A proline in one of the target's loops stood out at this site, with hydrophobic side chains from two of the binder's helices gathered around it. The target was a bacterial winged helix-turn-helix transcriptional regulator, possibly just one domain of it, and the design was a 92-residue minibinder.

Target sequence: MRSEARGERGGGGRETGEQPVDLGSFTVGFVNAITWGVRDELEPDGINSVEYAILRALQYSETTTATQLGHLLPVDQSRISRAVNTLVSRSLVRRRRLRSDRRVVTLDITDEGRELIGDLSQRVQQRYDRLLDGVSPEDIRGFLATGAKIMENHDTATGEQ

Starting binder: MSIEEELKEAKRFYAKFLENMKIARFLEFIAINGEDPDNEEAQDFLSFLKEKYPGMSPQEALEKYQSKVSLALSFVSYLIDKLEEYLKKKRQ

Here is the predicted structure of the unmutated complex.
């Protein structure tokens, strides 16, 4: 069977160089793929990923506190405070005191901030759309449901920690 | 089956993902600041950071890791948006 080029086609460790069977390497590769280049979409406007996430959160809320942002984001409160300071210094976010309780400081996105996050999110979503080429809505549903079940099983195995 | 019920399950995944990332990050922060140096999970994560981001200080590596996690959550949020669009269009 000379067409097999000495068997490399029919049996070898695949087309060589492929090692996605290692679950750890696959997981790292997957996370890298879904995050690849997103920072490059934000960099021209001088926005980092935490600042982006804050603008996204404020885009959908008229009033939010920094404490509330801490519940929405996977970053510590000191980093949120620094990101808010930067966004305020750039006039993308403003602070004001709540009318019903002036001890409470709320964060509002400005018109400039809303325009910027609109442009940034559109570019990020276009990148995501390219990653989702050939991925059906049913695939997305299955992925999300599987993830939810895995996390639920993890919680059961570890208790309430 | 209602659109709200299907989306609730997907949003539960997002919420659990976020909560687990916060818990893991807290343990990593403790290890980097030396508050519980015998914590094996924290030490394993410090070793991971050194391998992944060689030449960075632990604090710099942690902040880069947090940024990557934030972006991964943004992707999952977009998947939920796409599912919502599909379900609403399908029901019309």
């Amino acid at each position: 069977m000379r067409s097999e080029a000495r068997g490399e086609r029919g049996g070898g460790g695949r087309e060589t160089g492929e090692q996605p069977v290692d679950l750890g390497s696959f997981t790292v590769g997957f996370v890298n793929a879904i995050t690849w280049g997103v920072r490059d979409e934000l960099e021209p406007d001088g926005i980092n990923s935490v600042e982006y996430a804050i603008l996204r959160a404020l885009q959908y809320s008229e009033t939010t506190t920094a404490t509330q942002l801490g519940h929405l984001l996977p970053v510590d409160q000191s980093r949120i405070s620094r990101a808010v300071n930067t966004l305020v210094s750039r006039s993308l976010v403003r602070r004001r005191r709540l009318r019903s309780d002036r001890r409470v400081v709320t964060l509002d996105i400005t018109d400039e901030g809303r325009e910027l996050i609109g442009d940034l999110s559109q570019r990020v979503q276009q990148r995501y759309d390219r990653l989702l080429d050939g991925v059906s809505p049913e695939d997305i549903r299955g992925f999300l449901a599987t993830g939810a079940k895995i996390m639920e099983n993890h919680d059961t195995a570890t208790g309430e920690q | 089956m209602s659109i709200e019920e299907e989306l609730k399950e997907a949003k539960r995944f997002y919420a659990k993902f976020l909560e687990n990332m916060k818990i893991a990050r807290f343990l990593e922060f403790i290890a980097i600041n030396g508050e519980d140096p015998d914590n094996e999970e924290a030490q394993d994560f410090l070793s991971f950071l050194k391998e992944k981001y060689p030449g960075m200080s632990p604090q710099e590596a942690l902040e880069k890791y947090q940024s990557k996690v934030s972006l991964a959550l943004s992707f999952v949020s977009y998947l939920i948006d796409k599912l919502e669009e599909y379900l609403k269009k399908k029901r019309q």

Every structure and effect on binding described here was computed, not measured.

That proline was the target's P74, initially contacted by the binder's L18, V69 and L73. Binder helices 1 and 3 formed the starting interface. Each round applied swaps to the incumbent, the best design up to that point.

## Round 1: position 70

Swapping S to V at position 70 made predicted binding stronger. This helix 3 serine had only brushed the target's S49, P74 and V75, whereas valine rested against P74. The added nonpolar contact probably outweighed the separation of binder I80 from target L144. V70 was kept.

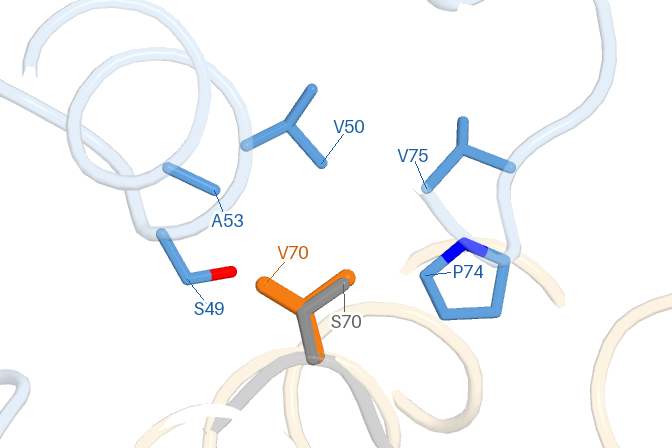
S to V at position 70, with the old side chain gray, the new one orange, and target residues including S49, P74 and V75 blue. The close-ups each come from a single predicted structure, whose polar contacts are dashed; the discussion ignores those that don't recur across predictions.

## Round 2: positions 20, 70, 71 and 78

Together, N to G at position 20, V to H at 70, L to Y at 71 and Y to Q at 78 were heavily disfavored by the calculation. No reliable complex emerged, and the incumbent stayed. Larger rings may have crowded the target's P74, T35 and V38, while glutamine removed the aromatic surface that had met target Y128 and L132. No single swap could be blamed.

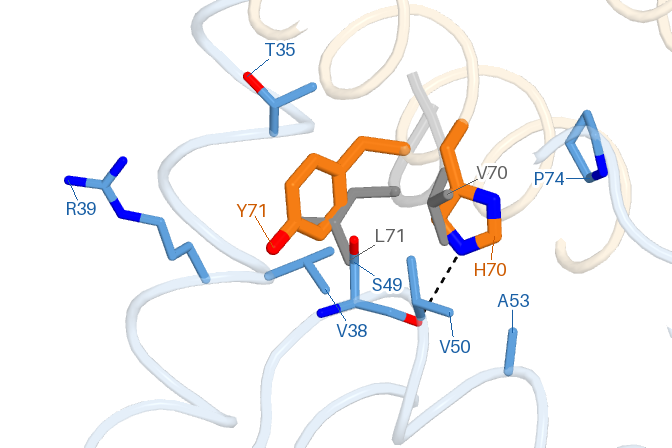
L to Y at position 71 and V to H at 70, with target T35, V38, S49 and P74.

## Round 3: positions 25, 70, 74 and 79

With R to V at position 25, V to S at 70, S to G at 74 and L to Q at 79, the modelled interaction became far weaker. The binder could not be placed reliably, and the set was dropped. It undid round 1, removed a hydroxyl bonded to target Y128, and put a polar group where leucine had met target L132, I140, F143 and L144. Any of these could have contributed.

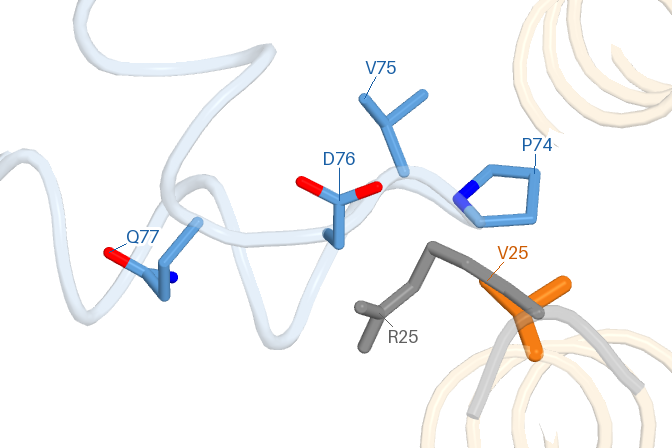
R to V at position 25, beside target P74, V75 and D76.

## Round 4: position 67

S to D at position 67 was predicted to be tolerated, with essentially no change. Aspartate preserved serine's hydrogen bond to target S49 and added a salt bridge to target R79. The cost of stripping water from the charges may have cancelled the gain, and the incumbent kept S67.

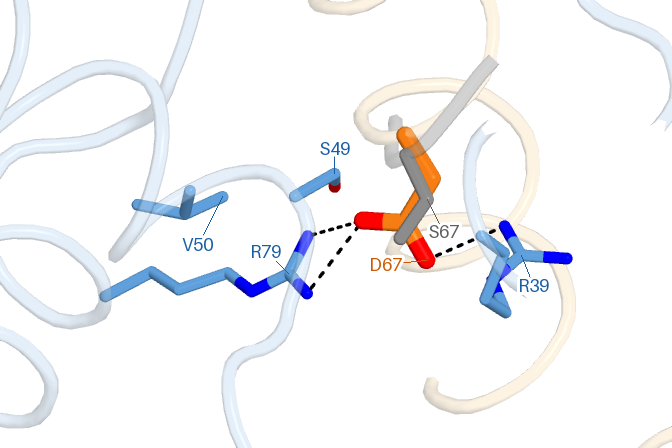
S to D at position 67, near target R39, S49 and R79.

## Round 5: position 69

Predicted binding was much weaker after V to A at position 69. Valine had leaned on target P74, and the variant had no dependable bound arrangement. A smaller side chain may have left too little contact in this particular background, though that was only an inference. The incumbent was unchanged.

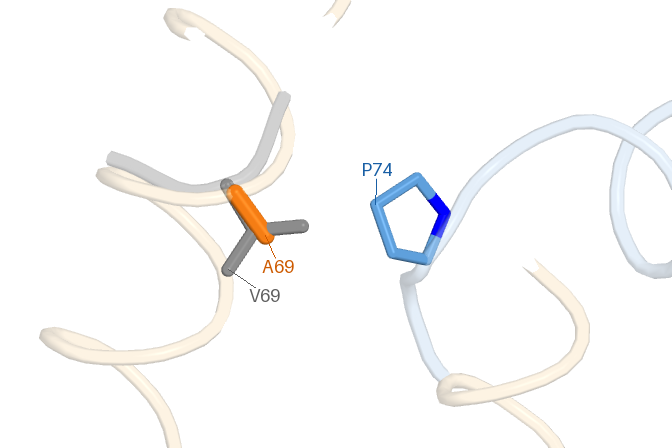
V to A at position 69, next to target P74.

## Round 6: position 66

The calculation strongly disfavored Q to R at position 66. Glutamine had lightly touched the target's V75, D76 and R79. Arginine gave no trustworthy complex, despite the nearby acid. Its length, or repulsion from target R79, may have been responsible. Q66 stayed.

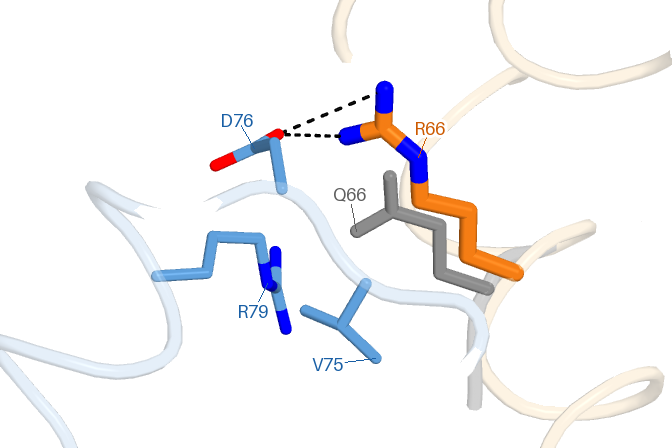
Q to R at position 66, with target V75, D76 and R79.

## Round 7: positions 6, 16, 25 and 74

Combining E to V at position 6, K to L at 16, R to I at 25 and S to D at 74 strengthened the modelled interaction. On binder helix 1, V6 lay against target R141 and I25 against target D76. Binder L16 gave up lysine's salt bridge to target D155 but spread across A148, M151 and E152, a plausible fit for a nonpolar side chain.

On helix 3, D74 retained the hydrogen bond to target Y128 and gained a salt bridge to target R56, giving its carboxylate both a donor and a countercharge. All four swaps were carried forward, their individual contributions unresolved.

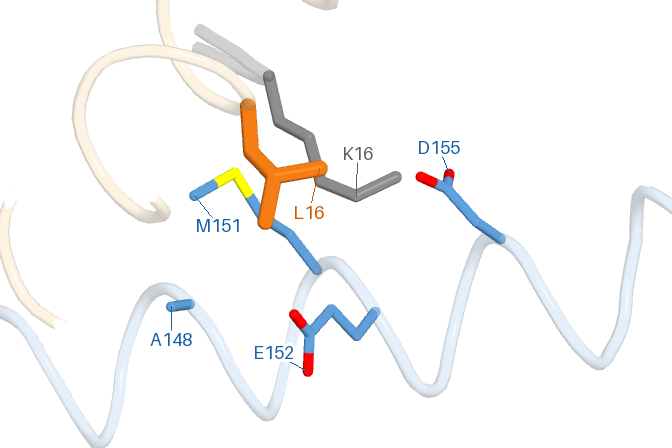
K to L at position 16, facing target A148, M151, E152 and D155.

## Round 8: positions 18, 25, 63 and 78

L to K at position 18, I to R at 25, E to Y at 63 and Y to V at 78 were jointly predicted to be very damaging. With no credible complex, only the old contacts offered clues. Binder L18 had met the target's nonpolar L72, L73 and P74, an unlikely home for a charge. Binder E63 had paired with target R82, and valine could not reproduce the hydrogen bond from Y78 to target D129. None was retained.

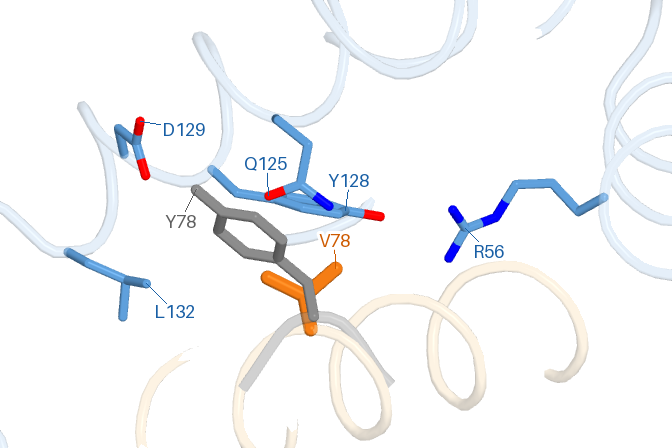
Y to V at position 78, with target Q125, Y128, D129 and L132.

## Round 9: position 70

Changing V to Y at position 70 weakened predicted binding sharply. In the incumbent, valine nestled among target S49, A53, P74 and V75. Tyrosine reached target Y52 but left S49 and V75, while binder helix 1 lost contacts with target L144, A145 and E152. This suggested that the bulky ring shifted the whole binder. V70 remained.

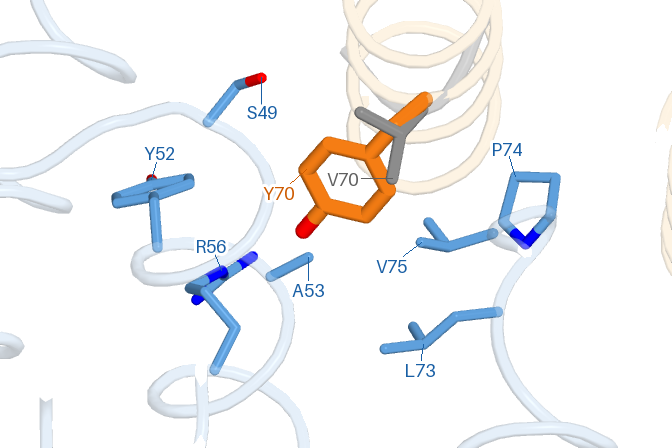
V to Y at position 70, among target S49, Y52, A53, P74 and V75.

## Round 10: position 68

K to E at position 68 was favored by the calculation. Lysine had contacted target V31 and hydrogen-bonded to N32, while glutamate only grazed them. Elsewhere, binder Q66 traded a hydrogen bond to target R79 for one to the backbone of target D76. These contacts did not readily explain the gain, but E68 joined the incumbent.

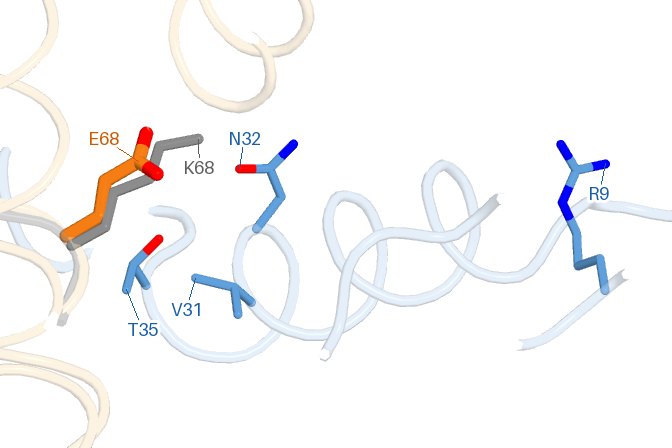
K to E at position 68, near target V31, N32 and T35.

## Round 11: positions 9, 18, 22 and 79

E to P at position 9, L to K at 18, K to F at 22 and L to Q at 79 left the modelled interaction much weaker. The bound arrangement was uncertain, and the set was discarded. Proline could have distorted helix 1, and two interface leucines became polar. Phenylalanine's side chain also could not replace lysine's hydrogen bonds to the backbone of target G70 and H71.

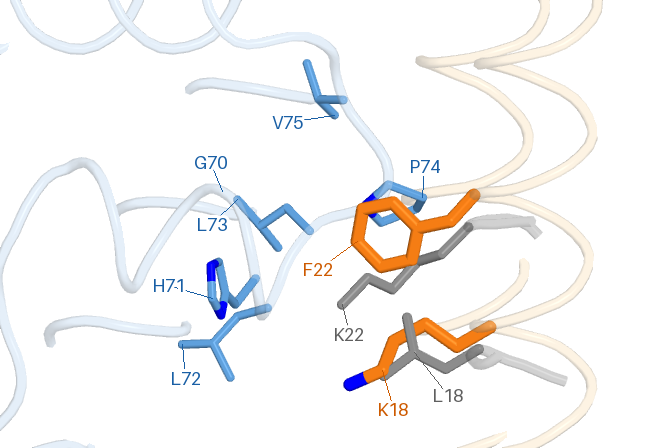
K to F at position 22 and L to K at 18, along target G70 through V75.

## Round 12: positions 6, 45 and 66

After V to M at position 6, F to Y at 45 and Q to K at 66, predicted binding was far weaker. No convincing complex formed, so the incumbent stood. Binder V6 had touched target R141, binder F45 had no consistent partner, and Q66 had hydrogen-bonded to target D76. Round 6 made a long, positive side chain at 66 the leading suspect, although this round did not isolate it.

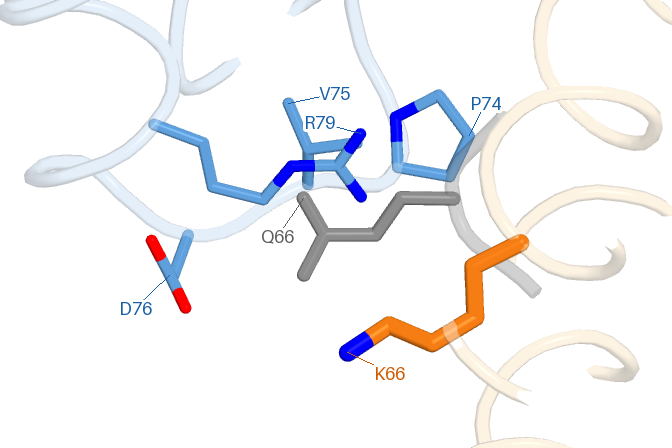
Q to K at position 66, beside target V75, D76 and R79.

## Round 13: positions 26, 52 and 69

F to A at position 26, K to R at 52 and V to A at 69 were predicted to be advantageous as a group. On helix 2, lysine had scarcely reached target V28, whereas arginine lay against it and hydrogen-bonded to target N32. Binder position 26 had no persistent target contact before or after, and A69 still met target P74.

All three were kept. Alanine at 69 had fared badly alone in round 5, so its effect apparently depended on the accompanying swaps or those adopted in between.

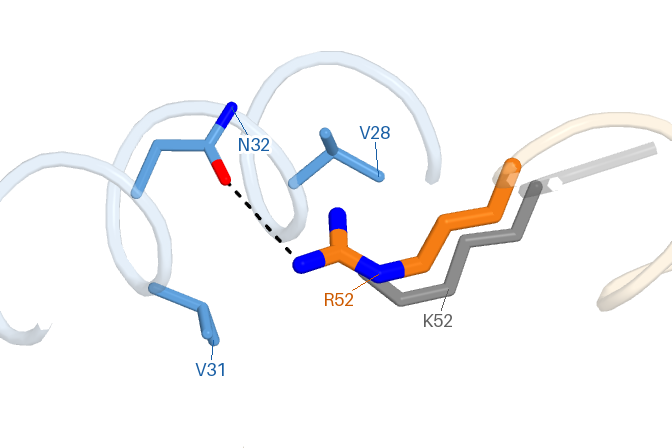
K to R at position 52, with target V28, V31 and N32.

## Round 14: position 67

Retried on the new incumbent, S to D at position 67 left predicted binding about the same. A hydrogen bond to target R79 gave way to salt bridges with target R39 and R79, while binder Q66 lost its bond to the backbone of target D76. Extra charge pairs again brought no net benefit, and serine stayed.

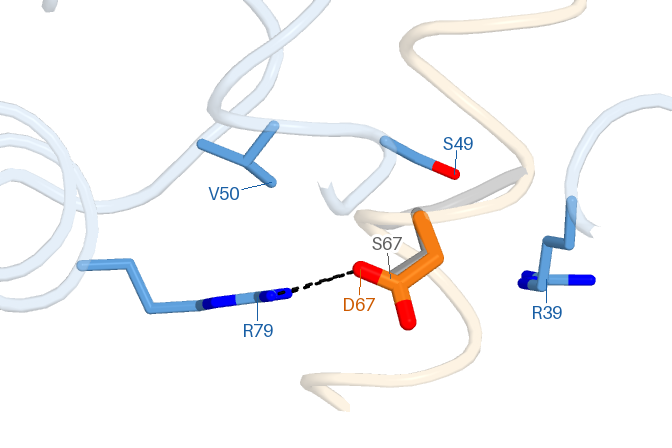
S to D at position 67, alongside target R39, S49, V50 and R79.

## Round 15: position 59

The calculation was indifferent to Q to K at position 59. Neither side chain engaged the target consistently from this part of helix 3, which probably explained the result. The swap was not adopted.

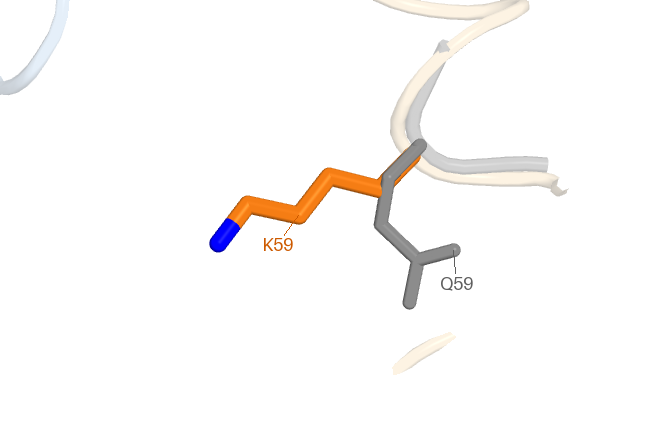
Q to K at position 59, with no target residue near enough to draw.

## Round 16: positions 22, 52, 79 and 86

K to F at position 22, R to K at 52, L to Q at 79 and Y to D at 86 greatly weakened the modelled interaction. The variant lacked a reliable placement and was set aside. The replaced residues had engaged the target's G70 and H71 backbone, N32, the patch around F143, and P137, respectively. Every set containing Q79 fared badly, but that swap was never tested alone.

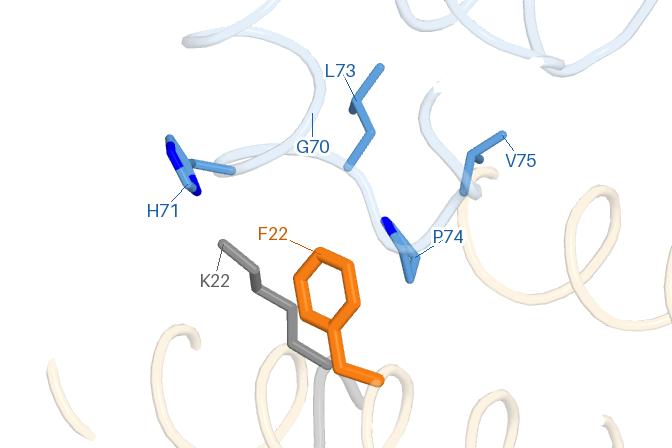
K to F at position 22, near target G70, H71 and P74.

## What the predictions favored

The best design came from round 13, with far stronger predicted binding than the start. Its retained swaps gave V6, L16, I25, A26, R52, E68, A69, V70 and D74.

Final binder: MSIEEVLKEAKRFYALFLENMKIAIALEFIAINGEDPDNEEAQDFLSFLKERYPGMSPQEALEKYQSEAVLALDFVSYLIDKLEEYLKKKRQ

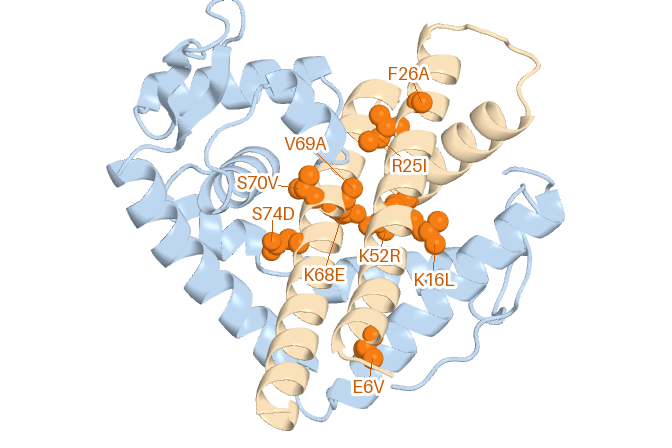
The final complex, with the target pale blue, the binder pale orange and side chains differing from the start as orange spheres.

The predictions favored nonpolar coverage of two target regions. Around target P74 sat binder L18, M21, I25, A69, V70 and L73, with valine preferred to serine or tyrosine at 70. Along the target surface from Y128 to M151 lay binder F13, L16, F75, Y78 and L79, all aromatic or leucine side chains.

The favored design also matched polar groups to specific target partners: D74 to R56 and Y128, E63 to R82, Q66 to D76, R52 to N32, and K22 to the G70 and H71 backbone. Support for most of these came from modelled contacts and grouped swaps.

The calculations argued against a bulky ring at binder position 70 and a long, positive side chain at 66. Less directly, they disfavored polar replacements for binder L18 or L79 and the loss of K22 or Y78. Extra salt bridges at 67 offered no predicted advantage, and shrinking position 69 was acceptable only in the company of other changes.